# Designing a minibinder against a DUF3052 domain-containing protein

The target is a DUF3052 domain-containing protein: MAGYSKNPLSKKLGVKEGFVLYPSNAPADYPALVSPLPDNVLIVDALRPDLDMIHFFTKSRDELEAELGNLADHIKQNGMIWISWPKKASKVKTDMTEDEIRRIALPMGLVDVKVCAVDEVWSGLKLVIRRENRK

The starting binder is: NSLSPEEELRILLRIIERYVPSPFLRRSLEYIKEKARRAEPEEAEYVVRIAREFLRVVLNKVRRMLSQ

The predicted pose of the binder on its target:
């Protein structure tokens, strides 16, 4: 069909050709949100070793705090974790904020590098493993 | 009856090390231990704060595992 996105979400997220991408707790329409994808991108439905990207959706600070270390165990050393939480404007109830994500991530050796909107409900913050904490 | 920052940090790190559940968090603990070893006196409170935040992460994971 004629519809297209001039700056698709996959580009904003930094999805590259050949990526293995795990969306966790993602909205049911996540495949549509990230379309079109670069060639040879594989979206998987479970954690596995050496993922290029995990995109983790949460409304709960406690959930992120409990899971983030496990997510980091499953990405490549140069991989990324996008954390998405509801925007204030969405009116979805949450105790997550950008600052709370940093408060959780930085002590464990992750660093934030980019913010973007995912859609009208979800914001995203990109985390990577701090260079000194890589193998 | 309060601990010095150095004493508190030592205790925090021993507890964290006992309960760290994952390879990534283990490497992160080693990074914090190095920061603690190198810390200047004015950095001590900051390193204690990082260690406390890290302990909370570890304990929250244990708590959720026990809750199913």
């Amino acid at each position: 069909m004629a519809g297209y996105s001039k700056n698709p979400l996959s580009k904003k997220l930094g999805v590259k050709e050949g990526f293995v991408l795990y969306p966790s707790n993602a909205p049911a329409d996540y495949p549509a949100l990230v379309s079109p994808l670069p060639d040879n991108v594989l979206i998987v439905d479970a954690l596995r070793p050496d993922l290029d990207m995990i995109h983790f959706f949460t409304k709960s600070r406690d959930e992120l705090e409990a899971e983030l270390g496990n997510l980091a165990d499953h990405i490549k050393q140069n991989g990324m974790i996008w954390i998405s939480w509801p925007k204030k404007a969405s009116k979805v109830k949450t105790d997550m904020t950008e600052d709370e994500i940093r408060r959780i991530a930085l002590p464990m050796g992750l660093v934030d590098v980019k913010v973007c909107a995912v859609d009208e409900v979800w914001s995203g913050l990109k985390l990577v493993i701090r260079r000194e904490n890589r193998k | 009856n309060s601990l010095s920052p150095e004493e508190e940090l030592r205790i925090l790190l021993r507890i964290i090390e006992r309960y760290v559940p994952s390879p990534f968090l283990r490497r992160s603990l080693e990074y914090i231990k190095e920061k603690a070893r190198r810390a200047e006196p004015e950095e001590a409170e900051y390193v204690v704060r990082i260690a406390r935040e890290f302990l909370r992460v570890v304990l929250n994971k244990v708590r959720r595992m026990l809750s199913q």

All structures here are computed, and every statement about binding is a prediction drawn from a modelled interface, not a measurement.

## The binder's second and third helices

What does Glu53Ile, in the binder's third helix, do to the starting design? It is predicted to bind more tightly. Glu53 touches target Arg103 and Pro107 but sits near the like charge of target Glu65. Isoleucine keeps the Pro107 contact and probably relieves that repulsion, though contacts also shift elsewhere. This design becomes the reference, the best so far, on which new replacements are made and judged.

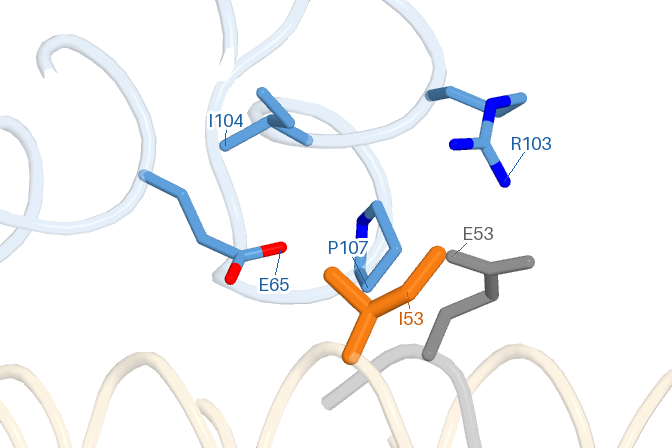
Glu53Ile with target Glu65, Arg103 and Pro107, showing the old side chain in gray, the new one in orange and target residues in blue. Here and below, any dashes link polar atoms that lie close in one sampled model; the text goes by what most predictions agree on, which may be fewer bonds.

How does Arg27Ser + Ser28Trp fare in the second helix? Predicted binding is far weaker. In the reference, binder Arg27 and Ser28 hydrogen-bond to the target backbone at Asn133 and Met108, respectively. The new design cannot be placed reliably. Tryptophan may be too large for the serine's space, but either replacement could be responsible.

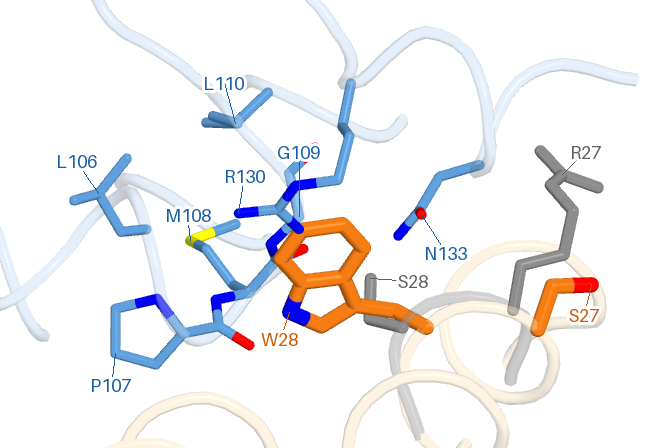
Arg27Ser + Ser28Trp, overlaid on the reference pose, with target Met108, Gly109 and Asn133.

What about Ile50Gln, back in the third helix? It comes out ahead in the prediction and is carried forward. Both side chains rest against target Pro107, so the local contact does not explain the gain. The benefit may be indirect: binder Tyr31 now hydrogen-bonds to target Arg130, and binder Ile32 reaches Pro107.

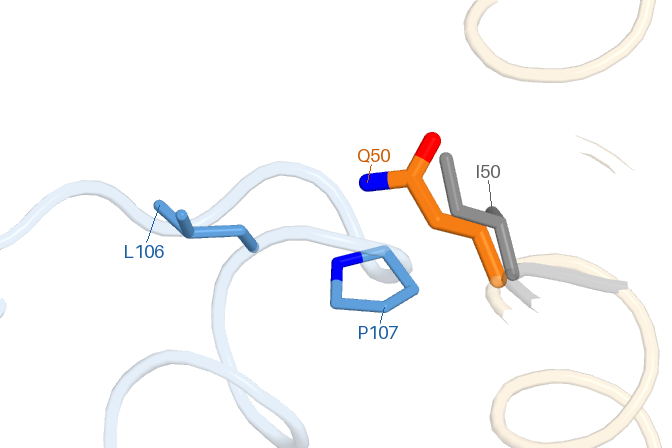
Ile50Gln beside target Leu106 and Pro107.

What follows from Phe24Leu + Ile53Gln, one replacement in each of these helices? The design underperforms badly in silico. Binder Phe24 nestles among target Ala72, Met108, Leu110 and Ile129, while binder Ile53 meets target Arg103 and Pro107. No dependable complex emerges after the change. Each replacement offers less nonpolar surface, a plausible cost, but their effects cannot be separated.

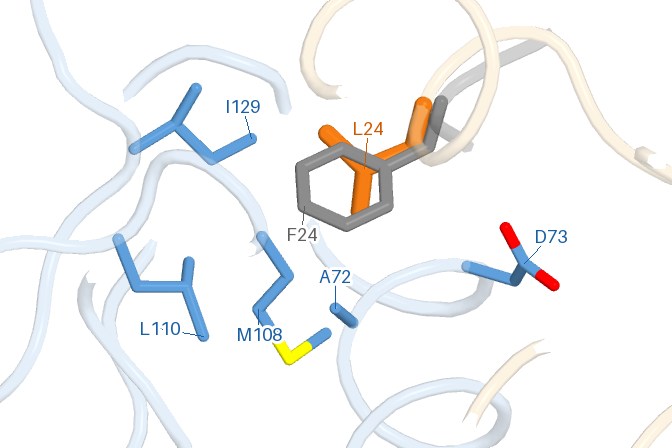
Phe24Leu, overlaid on the reference pose, with target Ala72, Met108, Leu110 and Ile129.

## The target's acidic helix and neighbouring hydrophobic patch

Does Lys61Tyr + Arg64Gln, late in the third helix, help or hurt? Predicted affinity is much lower. Binder Lys61 hydrogen-bonds to target Asn70 and forms a salt bridge with target Asp73, while binder Arg64 pairs with target Glu67. Removing these positive charges opposite an acidic surface may be costly, as may tyrosine's bulk, but the new arrangement is too uncertain to tell.

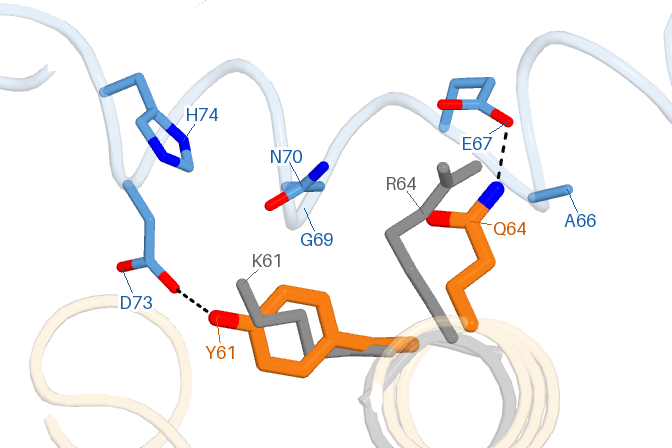
Lys61Tyr + Arg64Gln facing target Glu67, Asn70 and Asp73.

And Asn60Met, in the same helix? This design is predicted to bind far more weakly. Asparagine touches target Ala66 and hydrogen-bonds to the backbone of target Glu65. Methionine lies against both but cannot donate that bond. Farther away, hydrogen bonds from binder Arg27 to target Gln77 and from binder Tyr31 to target Arg130 disappear, suggesting a wider disturbance.

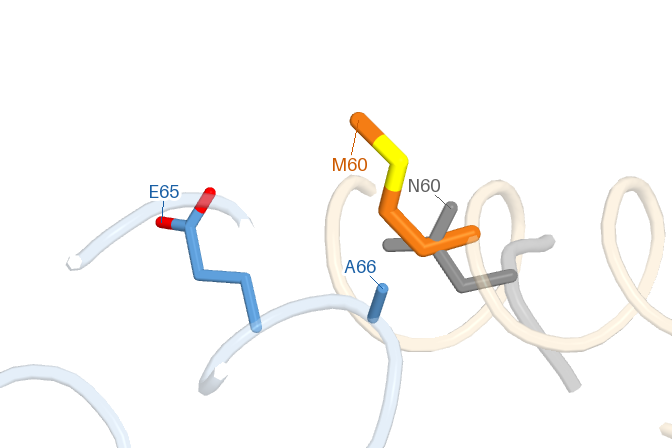
Asn60Met beside target Glu65 and Ala66.

What happens with a larger ring in the second helix, Phe24Trp? It comes out far behind in the prediction. Phenylalanine sits in the hydrophobic patch around target Met108 and Ile129, whereas the tryptophan design finds no convincing placement. Since both residues are aromatic, size and shape probably matter here.

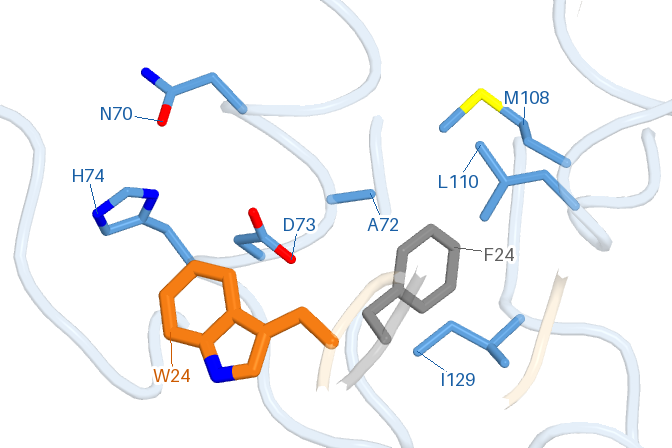
Phe24Trp, overlaid on the reference pose, with target Ala72, Met108, Leu110 and Ile129.

Where does Lys61His leave the binder? Predicted binding is weaker. Histidine gives up lysine's links to target Asn70 and Asp73 and hydrogen-bonds to the backbone of target Ala66 instead. Binder Arg27 and Asn60 also lose hydrogen bonds. What the shorter, mostly neutral side chain gains apparently does not cover these losses.

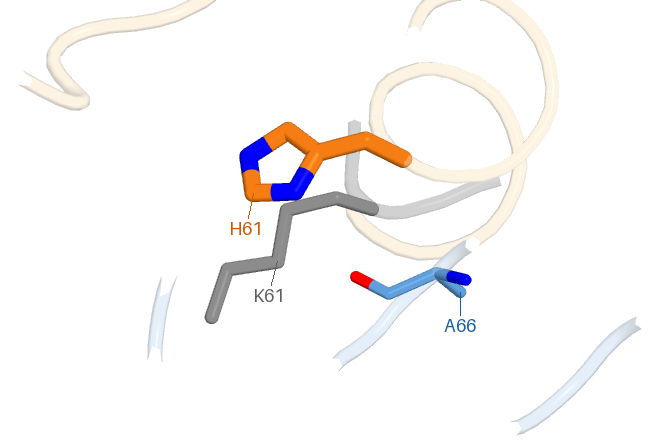
Lys61His near target Ala66, with the old binder overlaid on the new pose.

What is the effect of Arg56Tyr, earlier in the third helix? Predicted affinity is far lower. Although close to the positive target Arg61, binder Arg56 lies along target Glu65 and forms a salt bridge with it. The tyrosine design yields no trustworthy complex, perhaps because a neutral ring cannot supply that charge pairing.

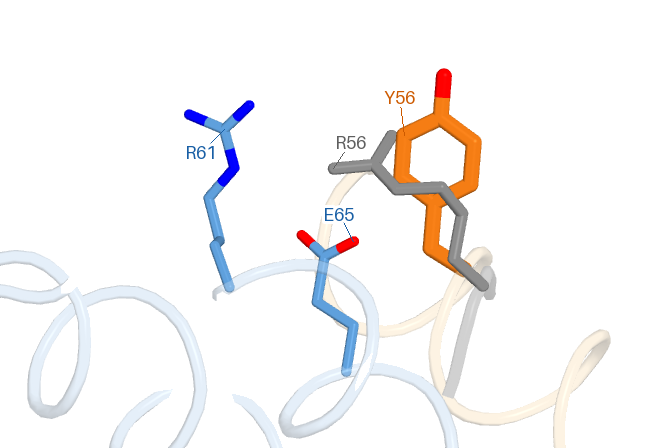
Arg56Tyr with target Arg61 and Glu65.

How does the second helix respond to Phe24Arg? The design falls far behind in the prediction. Its position on the target is unresolved, but a likely difficulty is putting a charge where phenylalanine meets the nonpolar target Met108, Leu110 and Ile129. Having target Asp73 nearby does not appear to compensate.

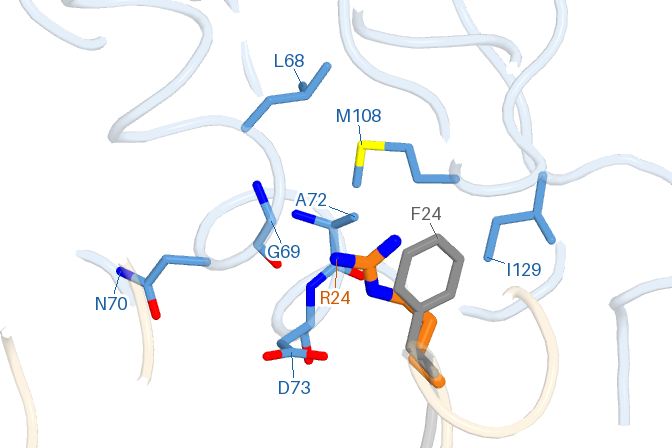
Phe24Arg, overlaid on the reference pose, with target Ala72, Asp73, Met108 and Ile129.

What if a third-helix side chain is trimmed, as in Lys61Ala? Predicted binding is stronger, and this becomes the reference. Alanine loses lysine's bonds to target Asn70 and Asp73 and only grazes target Glu65 and Ala66. However, binder Phe24 gains contact with Asp73, including a backbone hydrogen bond, and binder Leu25 reaches target Gly69. Histidine also allowed that backbone bond, so a better overall fit around a small residue is the likelier explanation.

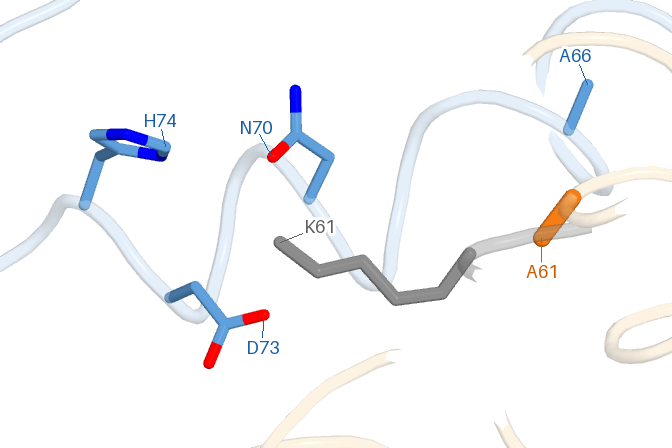
Lys61Ala with target Ala66, Asn70 and Asp73.

Does shortening another side chain, Arg56Val, move the prediction up or down? The design is predicted to bind much more weakly. In this reference, arginine forms salt bridges with target Asp62 and Glu65; valine scarcely reaches Glu65. Binder Tyr31 also loses its hydrogen bond to target Arg130. Together with the tyrosine result, this suggests that position 56 needs reach and positive charge.

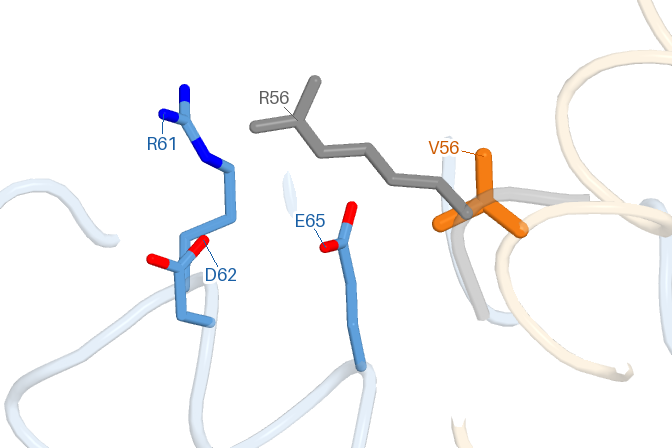
Arg56Val facing target Arg61, Asp62 and Glu65.

## The target's C-terminal end

What does Arg27Leu do in the second helix? It underperforms by a wide margin in silico. Binder Arg27 lies against target Lys135 despite their like charges, and with leucine the binder has no reliable placement. Arginine's ability to hydrogen-bond, seen with target Asn133 or Gln77 in earlier references, may matter, though its present contacts do not explain the drop.

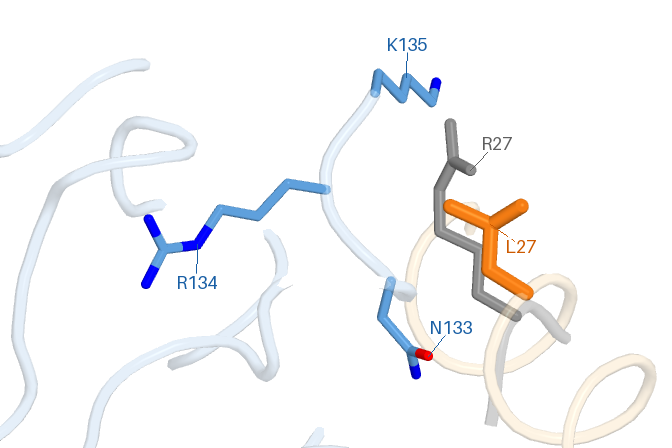
Arg27Leu near target Asn133, Arg134 and Lys135.

One helical turn along, how does Tyr31Gln compare? Predicted affinity is lower. Tyrosine spans target Pro107, Gly109, Arg130 and Asn133 and hydrogen-bonds to Arg130. Glutamine touches only target Glu132 and Asn133, and binder Ile32 loses Pro107. A polar group alone seems a poor substitute for a broad ring with a polar tip.

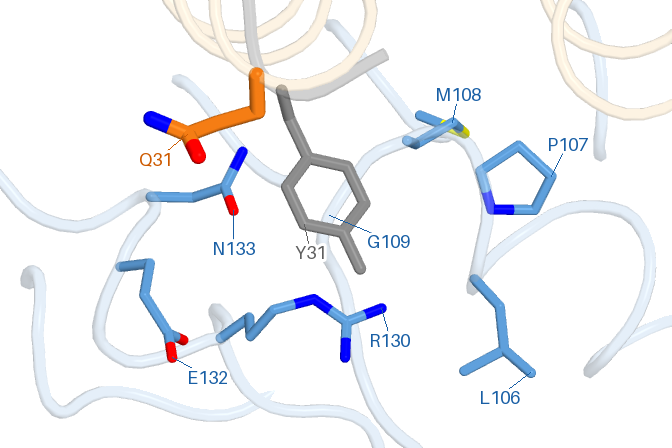
Tyr31Gln with target Pro107, Gly109, Arg130, Glu132 and Asn133.

## Around target Asp73, Glu65 and Pro107

What comes of Ser22Thr + Asn60Met? The pair outperforms the reference in silico, and both are kept. In the loop before the second helix, threonine preserves serine's hydrogen bond to target Asp73. Methionine gives up asparagine's hydrogen bond to target Glu65 but stretches across target Asp62, Glu65 and Ala66. Asn60Met alone fell far behind while the binder still had Lys61, so its effect seems to depend on context, whether Thr22, Ala61 or both. Neither new replacement can take sole credit.

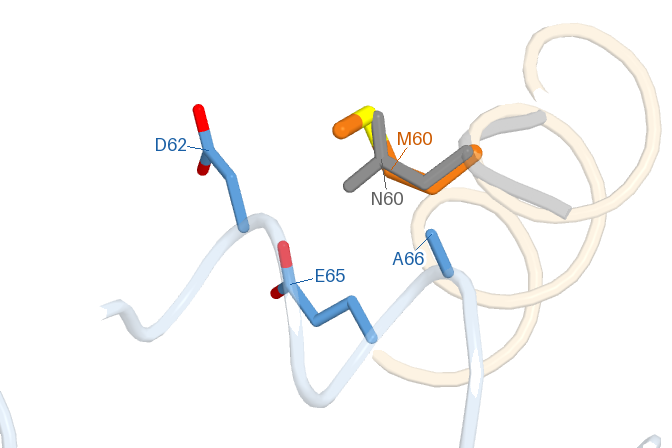
Asn60Met with target Asp62, Glu65 and Ala66.

How about Pro23Glu + Met60Asn? Predicted binding is much weaker. At the start of the second helix, proline's contact with target Asp73 gives way to a glutamate salt bridge with target Lys135. Binder Asn60 regains its hydrogen bond to target Glu65 but misses target Asp62, and binder Arg56 loses its bridge to Asp62. Losing proline's rigidity or methionine's reach could outweigh the new bonds.

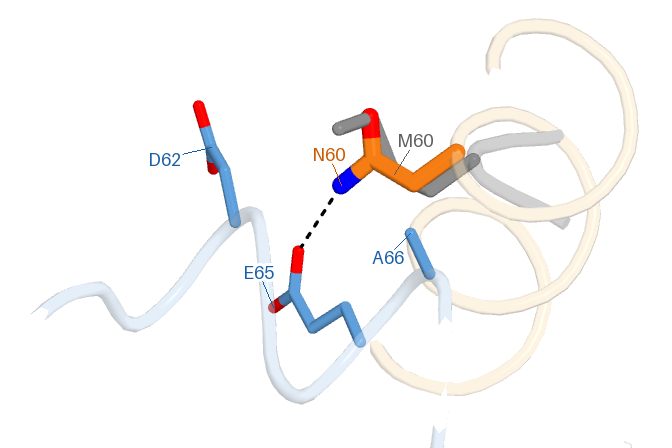
Met60Asn with target Asp62, Glu65 and Ala66.

What does a positive charge do in the third helix, through Ile53Arg? The design comes out far behind in the prediction. Arginine touches target Arg103 and Pro107 just as isoleucine does, while binder Tyr31 slips off Pro107. These small changes hardly explain so large a loss, but isoleucine has now beaten both charges, suggesting a nonpolar preference.

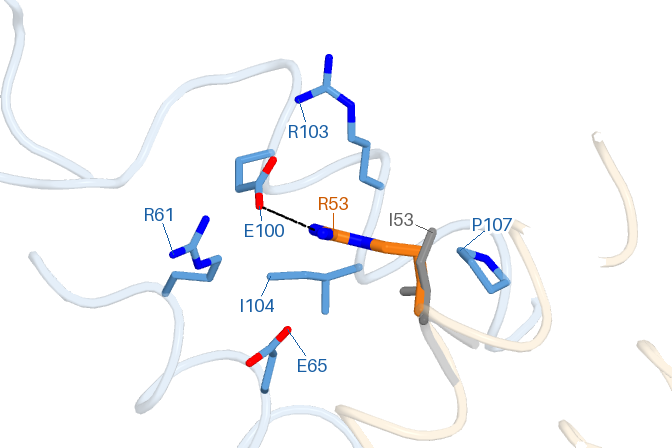
Ile53Arg among target Glu65, Arg103, Ile104 and Pro107.

Where does Ile32Met + Arg64Ile land? Predicted affinity is much lower. In the second helix, methionine only brushes target Pro107, where isoleucine made fuller contact, and neighbouring binder Tyr31 loses much of its packing. In the third, binder Ile64 still meets target Ala66 but cannot form arginine's salt bridge with target Glu67. Either replacement could account for the result.

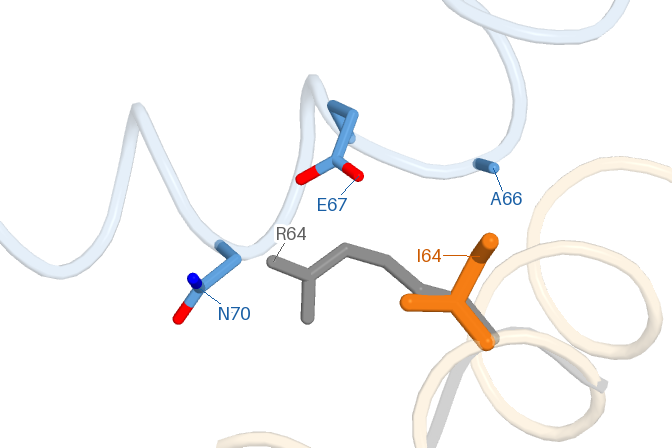
Arg64Ile beside target Ala66, Glu67 and Asn70.

What about exchanging one nonpolar residue for another, Met60Ile? The design is predicted to bind far more weakly. Isoleucine retains contact with target Glu65 and Ala66 but not target Asp62. Its shorter, branched side chain probably follows this surface less well than flexible methionine.

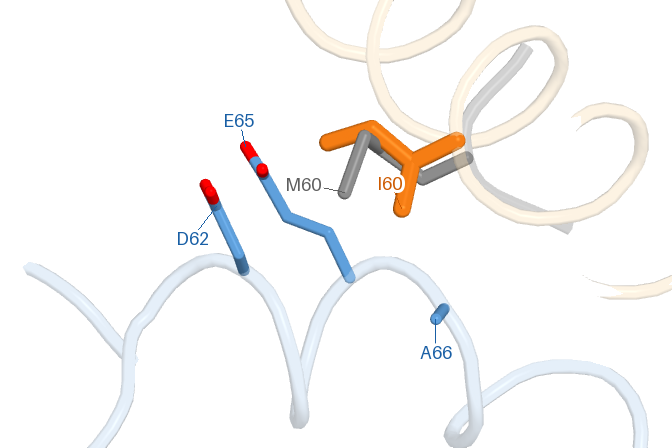
Met60Ile with target Asp62, Glu65 and Ala66.

## The interface as a whole

The best design carries Ser22Thr + Ile50Gln + Glu53Ile + Asn60Met + Lys61Ala. It is predicted to bind far more tightly than the starting binder, and its interface is modelled with confidence.

Its sequence is: NSLSPEEELRILLRIIERYVPTPFLRRSLEYIKEKARRAEPEEAEYVVRQARIFLRVVLMAVRRMLSQ

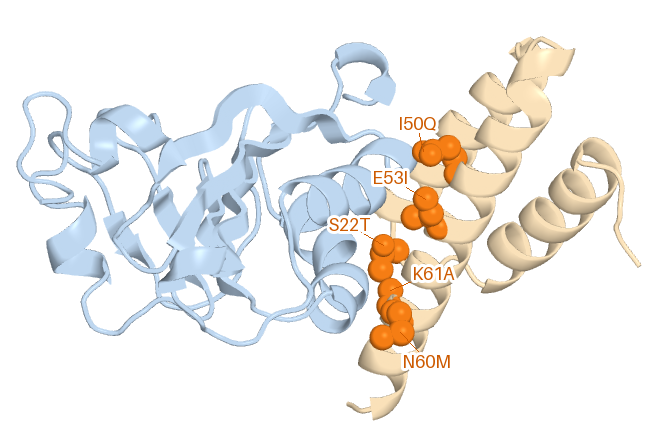
The final complex, with the target in pale blue, the binder in pale orange and side chains that differ from the start as orange spheres.

So what does this target want from a binder? On the second helix, the predictions favor Phe24 in the hydrophobic patch around target Met108, and Tyr31 spanning target Pro107 and Arg130. They also favor Arg27 by the target's C-terminal end. Binder Thr22 and Ser28 supply hydrogen bonds and Ile32 adds packing, though none was tested alone.

On the third helix, they favor nonpolar Ile53 and polar Gln50 beside target Pro107, a long, positive Arg56 facing target Asp62 and Glu65, and a small residue at 61. In that setting, with Thr22 present, flexible methionine suits position 60. Binder Arg64 pairs with target Glu67, though its own contribution is not isolated.

The predictions argue against extra bulk or charge at binder position 24, either charge at 53, branched isoleucine at 60, and giving up the ring at 31 or the arginines at 27 and 56.